A binder for this site must cover exposed hydrophobic side chains on strands and loops while also accommodating the lysines and polar backbone groups among them. Burying nonpolar surface is generally favorable, but a polar group stripped of water needs a new partner. The target is a bacterial transferase hexapeptide repeat containing protein, and the binder is a helical minibinder of 74 residues.

Target sequence: MNGAPKKTFKRSLMPITNCKIGFDVKIPQKELVNLYGCEIGDGTKIGSFVEVQKKAFIGKNVKLSSHSFVCEGVTIEDDVFIGHNVNFINDKFPRATMDGKMQTDSDWNVIPSRVKKGASIGTGSVIMCGITIGENSIIGAGSVVTKNVPDKEIWIGNPARFFKKI

Starting binder: SKKEEFLRLLDEVEEAAESVNYSEIREAGKKIFGMLGITPKEFEILLSAFGDMEEFAEMILHNFSEEFAEKMFS

Predicted structure:
């Protein structure tokens, strides 16, 4: 360390590293996010305590609300709304390796989820790996999405089930 | 026109959200979803699946655009 004293503002604990960040992206608390190896489209807003992992793609005019976790390779298309504490799951999670490295032959594949244009995902939802959430669909808060959601459908619950088509 | 009514209702949600008027967010939201085929009873179920009225308003304003209204009601 070069020995410099702590000066004006302390160093960021959750940096932005190796990202392509579009025009007019708003990250009001830049020191409270963890974004790396990802792409963020124009006009997108990112709340505090959000993590977006490498190879993830966030489109234009997305709202990615606080405490949400976007795992490796996930695609969130334009105009998507993501509520607070929404979590995308993949097999690389530590839980999948609880017995050490025995999950290597579990046929683990990174099949990232895709959230299509204009969809909404309510606060506290969990999206299982390999899920496609259709255009303009709506996922109610606290849902656990275990199956693909068709375009323009509203799904709610744990596990999430069809409620209505719009 | 239905498109004009839908867009006016979006403006009502935005104004109600800015003034933190939860009852107006709810009423405008109910009309918006009614135009999308959601009955009042179904709306109450849907509303109960969202955490708070500010999140609900943000969801409406973010996902229901003029482009959406043109596609839905043209």
């Amino acid at each position: 360390m070069n020995g410099a004293p702590k000066k004006t503002f302390k160093r960021s604990l959750m940096p932005i590293t190796n990202c392509k960040i579009g025009f007019d992206v708003k990250i009001p608390q830049k020191e409270l996010v963890n974004l790396y190896g990802c792409e963020i489209g124009d006009g997108t807003k990112i709340g505090s305590f959000v993590e977006v992992q490498k190879k993830a793609f966030i489109g234009k005019n997305v709202k990615l609300s606080s405490h949400s976790f976007v795992c490796e390779g996930v695609t969130i298309e334009d105009d998507v709304f993501i509520g607070h504490n929404v979590n995308f799951i993949n097999d690389k999670f530590p839980r999948a390796t609880m017995d050490g490295k025995m999950q290597t032959d579990s046929d683990w594949n990174v099949i990232p989820s895709r959230v299509k244009k204009g969809a909404s995902i309510g606060t506290g939802s969990v999206i299982m790996c390999g899920i496609t959430i259709g255009e303009n669909s709506i996922i109610g808060a606290g849902s656990v999405v275990t199956k693909n959601v068709p375009d323009k459908e509203i799904w709610i619950g744990n596990p999430a089930r069809f409620f209505k088509k719009i | 026109s239905k498109k004009e009514e839908f867009l006016r209702l979006l403006d009502e949600v935005e104004e109600a959200a800015e003034s933190v008027n939860y009852s107006e967010i709810r009423e405008a939201g109910k009309k918006i979803f009614g135009m999308l085929g959601i009955t009042p009873k179904e709306f109450e179920i849907l509303l109960s699946a969202f955490g708070d009225m500010e999140e609900f308003a943000e969801m409406i304003l973010h996902n229901f655009s003029e482009e959406f209204a043109e596609k839905m009601f043209s």

All structures and binding effects described here are computed, and none is measured. Each variant is built on, and compared with, the best design so far, called the reference.

Should the binder carry isoleucine 45 to phenylalanine, its predicted affinity falls. Both side chains lie against the target's Phe163 from helix 3, and the ring finds no additional partner. The contacts alone do not explain the loss.

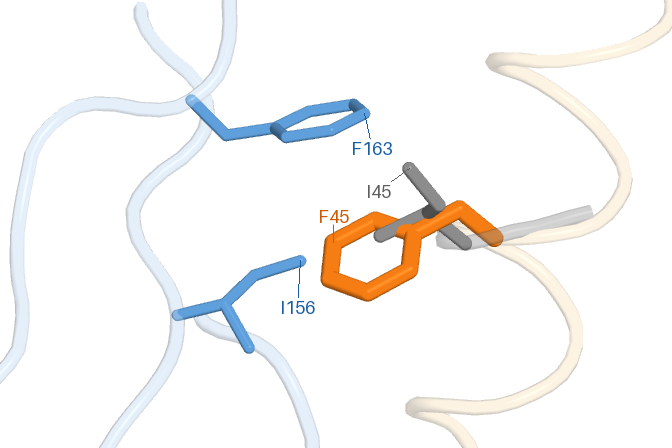
Isoleucine 45 to phenylalanine near the target's Ile156 and Phe163, with the old side chain gray, the new one orange and target residues blue. Only one of the repeated predictions is pictured each time, with dashes for its possible hydrogen bonds; the description keeps to bonds found in a majority of the models.

With methionine 72 to lysine, the modelled hold on the target is about unchanged. This helix 5 position grazes the target's Lys152 before the mutation and its Ile166 afterward. A residue so peripheral can presumably leave a charge in water at little cost. The binder's Asn63 and Phe64 gain contacts without clear benefit, and the reference stands.

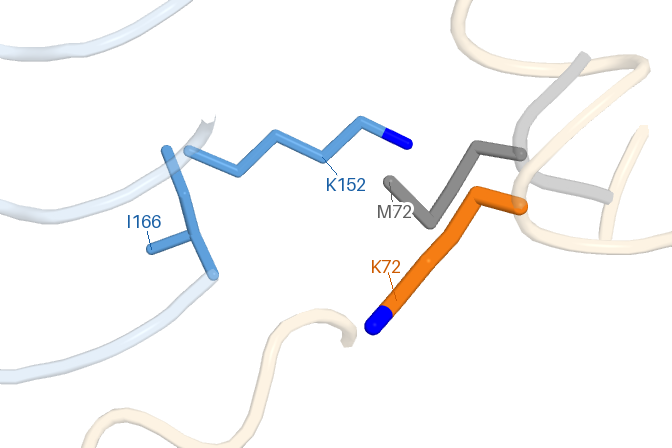
Methionine 72 to lysine, with the target's Lys152 and Ile166.

The predicted outcome for glutamate 42 to glutamine is a large loss. From helix 3, the glutamate rests against the target's Phe163 and Lys164 and forms a salt bridge with that lysine. Glutamine has nearly the same shape but no charge, and the variant cannot be placed reliably on the target. The charge pair therefore seems to be an anchor.

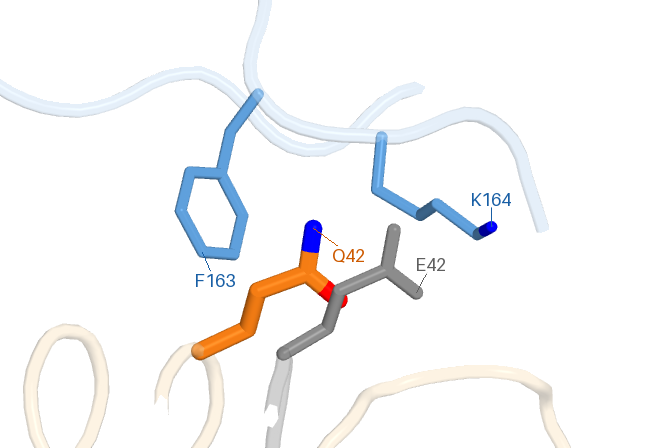
Glutamate 42 to glutamine, with the target's Phe163 and Lys164.

If the binder carries glutamate 55 to alanine, computed affinity drops sharply. This helix 4 glutamate lies against the target's Phe81 and hydrogen bonds to the side chain and backbone of its Thr123. A methyl group offers neither the reach nor the acceptors, which may be why no dependable binding arrangement emerges.

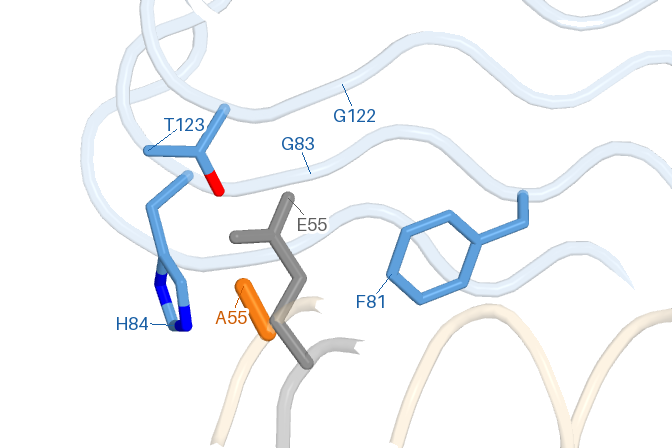
Glutamate 55 to alanine, with the target's Phe81, His84 and Thr123.

With phenylalanine 50 to histidine, the predicted hold loosens. The phenylalanine, in a binder loop, covers the target's Ile138, whereas histidine only brushes Gly122, Gly140 and Ala141. The binder's Ala49 also loses touch with the target's Ile156. A smaller, more polar ring appears to suit this hydrophobic patch less well.

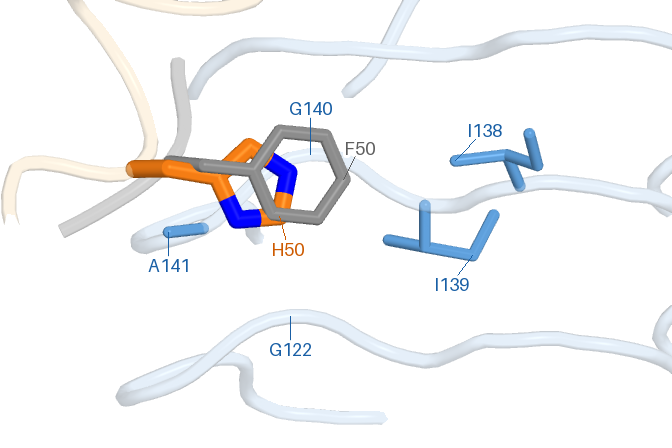
Phenylalanine 50 to histidine, with the target's Gly122, Ile138, Gly140 and Ala141.

For phenylalanine 68 to methionine, the computed result is a loss. The ring on helix 5 rests on the target's Asn136, while flexible methionine makes no lasting contact. The salt bridge from the binder's Glu67 to the target's Lys117 also disappears, suggesting that the ring helps position this helix.

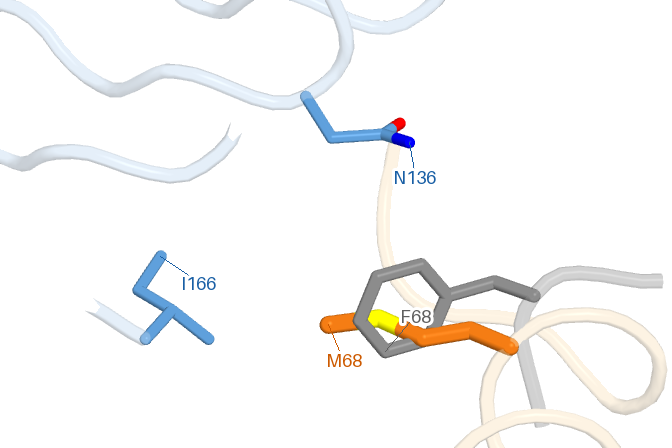
Phenylalanine 68 to methionine, with the target's Asn136 and Ile166.

Should the binder carry glutamate 67 to methionine, its affinity is expected to fall. The glutamate pairs with the target's Lys117 but also sits near the like charge of its Asp79. Methionine gives up both interactions, and the binder's Phe68 leaves the target's Asn136. The salt bridge apparently outweighs the repulsion, and these helix 5 neighbors seem to support each other.

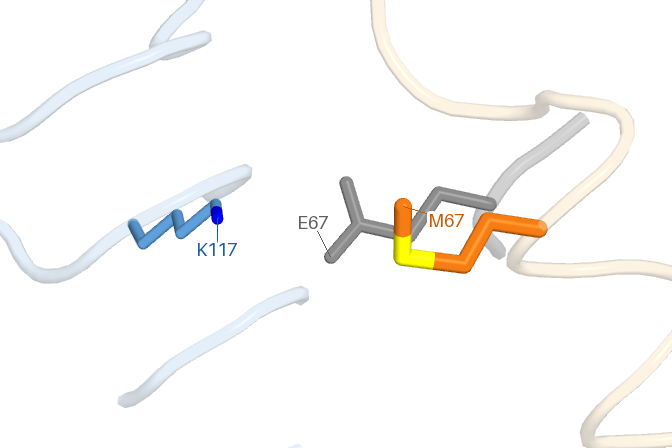
Glutamate 67 to methionine, with the target's Lys117.

With alanine 49 to asparagine, the modelled hold tightens, and this variant becomes the reference. Either helix 3 residue touches the target's Ile156 and makes a backbone-to-backbone hydrogen bond with its Ala141. The binder's Asn63 gains hydrogen bonds to the backbone of the target's Gly118 and Ser137, but it also did so in the Lys72 variant without benefit, so the cause remains unclear.

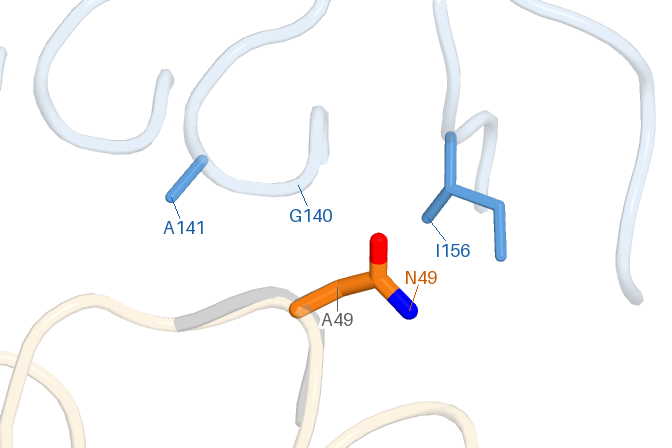
Alanine 49 to asparagine, with the target's Gly140, Ala141 and Ile156.

The predicted outcome for asparagine 49 to glutamine together with methionine 72 to lysine is a gain, and both mutations enter the reference. Glutamine keeps the earlier contacts and, being one methylene longer, also lies against the target's Gly140. Lys72 merely skims the target's Ile166. Since that lysine made little difference alone, glutamine is the likelier contributor, although it is never tested separately.

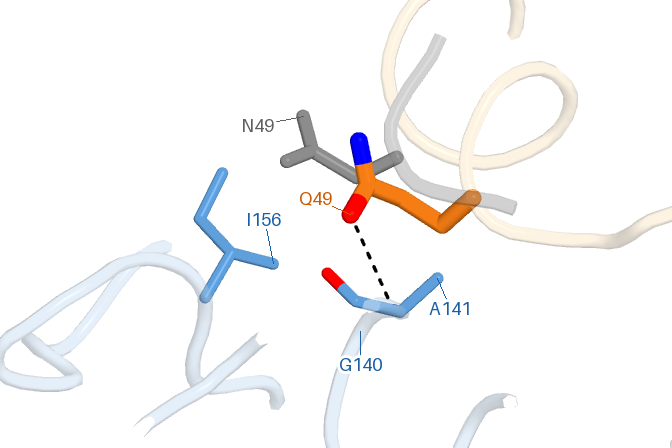
Asparagine 49 to glutamine, with the target's Gly140, Ala141 and Ile156.

If the binder carries leucine 36 to alanine and glutamate 58 to phenylalanine, predicted affinity holds roughly steady. Alanine on helix 2 still reaches the target's Ile166. On helix 4, phenylalanine gives up the salt bridge to the target's Lys63 and instead lies against that lysine and Phe81. Nonpolar contact may compensate for the charge pair, or the two mutations may offset each other. Neither is kept.

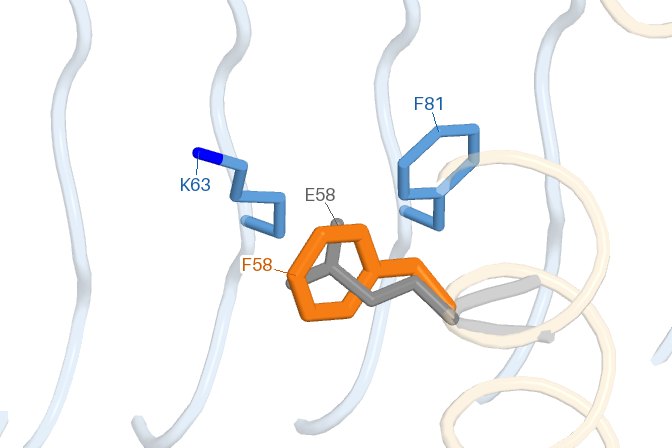
Glutamate 58 to phenylalanine, with the target's Lys63 and Phe81.

With glutamine 49 to serine and phenylalanine 50 to tyrosine, the computed hold loosens greatly. Serine retains the backbone bond to the target's Ala141 but no longer reaches its Ile156. Tyrosine settles on the target's Gly122 and hydrogen bonds to the backbone of Ile139, abandoning the phenylalanine's light contact with Phe81 and Ile138. Lost hydrophobic cover is a plausible cause, though it cannot be assigned to either mutation alone.

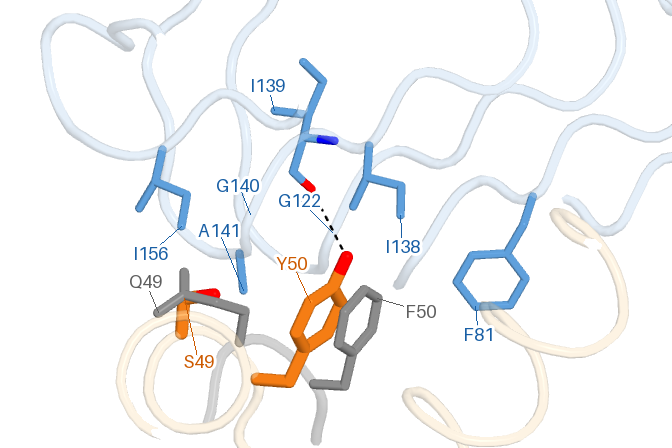
Glutamine 49 to serine and phenylalanine 50 to tyrosine, with the target's Gly122, Ile138, Ile139, Ala141 and Ile156.

For isoleucine 38 to leucine, the modelled result is a gain, giving a new reference. This loop residue stays against the target's Lys164 but exchanges Ile166 for Ile154, and the backbone of the binder's Gly37 regains a hydrogen bond to Lys164. The two side chains are isomers, so moving the branch point probably improves the fit against the target's strands.

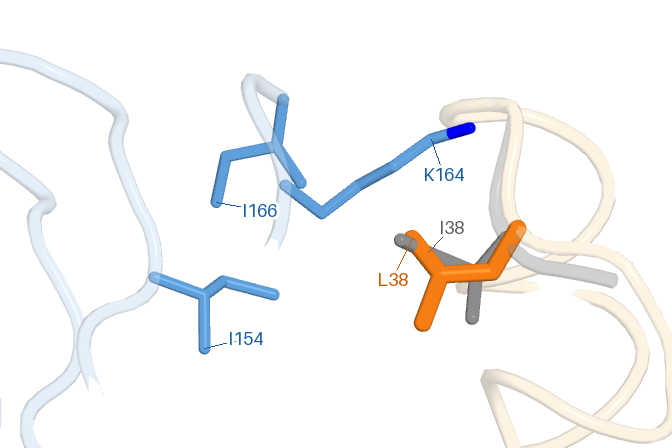
Isoleucine 38 to leucine, with the target's Ile154, Lys164 and Ile166.

Should the binder carry glycine 37 to glutamate and leucine 46 to tyrosine, its predicted affinity falls steeply. Position 37 keeps its backbone bond to the target's Lys164 without adding a salt bridge. Tyrosine on helix 3 touches the target's Ile138 as well as Ile154, but the binder's Phe50 and Met59 lose Ile138, and its Gln49 loses the bond to Ala141. The bulky ring may crowd out its neighbors, although replacing a flexible loop glycine could also be costly.

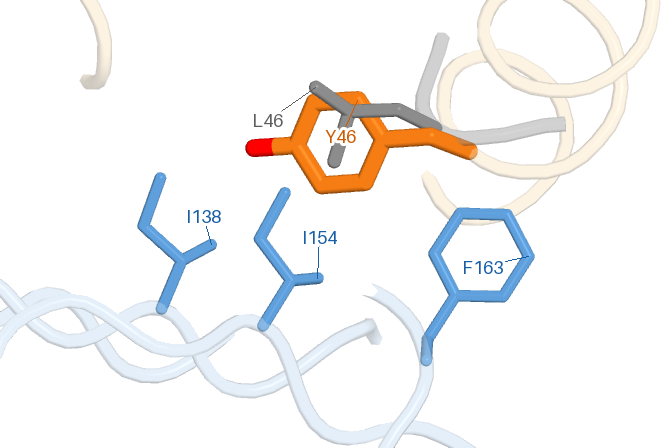
Leucine 46 to tyrosine, with the target's Ile138, Ile154 and Phe163.

With leucine 38 to methionine, the hold is expected to loosen. Leucine sits snugly against the target's Ile154 and Lys164, while unbranched methionine only grazes them. All three residues tried here are hydrophobic, so shape seems to decide among them.

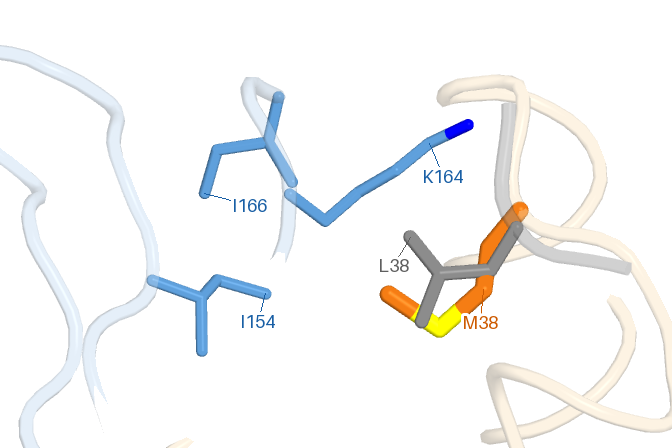
Leucine 38 to methionine, with the target's Ile154, Lys164 and Ile166.

The computed outcome for phenylalanine 64 to isoleucine is a loss. The ring extends from a binder loop to the target's Ile166, which the shorter isoleucine does not reliably reach. The binder's Phe50 also comes away from the target's Ile138, so the ring may help organize the nearby packing.

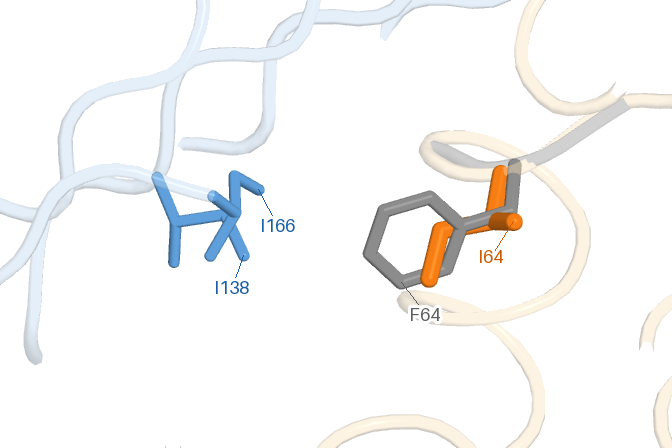
Phenylalanine 64 to isoleucine, with the target's Ile138 and Ile166.

If the binder carries glutamate 55 to leucine and glutamate 67 to tryptophan, predicted affinity declines. Leucine keeps contact with the target's Phe81 and adds His84, but cannot hydrogen bond to Thr123. Tryptophan forfeits the salt bridge to the target's Lys117 and finds no stable partner. The effects cannot be separated, though the result agrees with the earlier replacements of each glutamate.

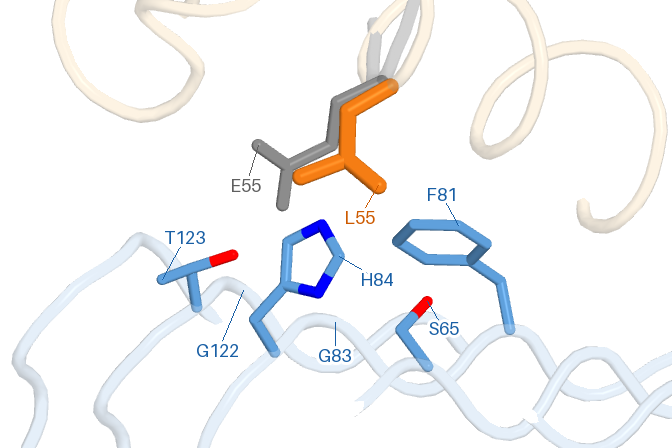
Glutamate 55 to leucine, with the target's Phe81, His84 and Thr123.

The best design overall carries isoleucine 38 to leucine, alanine 49 to glutamine and methionine 72 to lysine. It is predicted to bind far better than the starting design, with a confidently modelled interface.

Final binder: SKKEEFLRLLDEVEEAAESVNYSEIREAGKKIFGMLGLTPKEFEILLSQFGDMEEFAEMILHNFSEEFAEKKFS

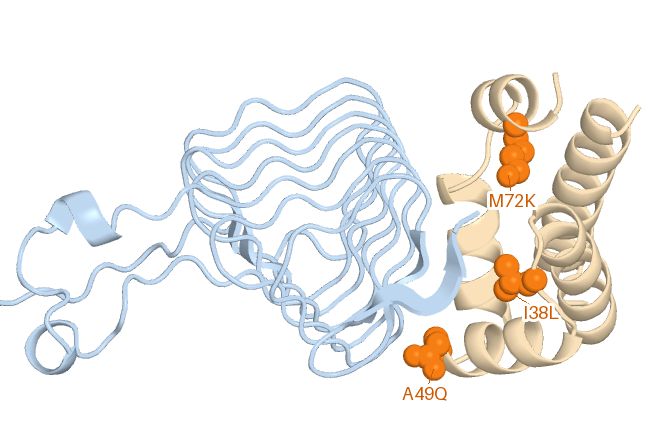
The final complex, with the target pale blue, the binder pale orange and side chains that differ from the start as orange spheres.

The predictions favor a binder with glutamates at 42, 55 and 67, facing the target's Lys164, Thr123 and Lys117 respectively. Among these polar anchors, they favor leucine at 38 against the target's Ile154, isoleucine at 45 against Phe163, and phenylalanines at 50, 64 and 68 against Ile138, Ile166 and Asn136. At binder position 49, glutamine appears to suit the target's Gly140 and Ile156 while the backbone bonds to Ala141. Binder position 72 seems tolerant, as do 36 and 58 when changed together.

The predictions disfavor removing the anchoring carboxylates, making the ring at 50 more polar, enlarging residue 45, and replacing the rings at 64 or 68 with the nonaromatic residues tried. Gly37 and Leu46 of the binder are best kept, on the weaker evidence of a paired change. On this surface, a new contact seems of little value when it displaces existing packing.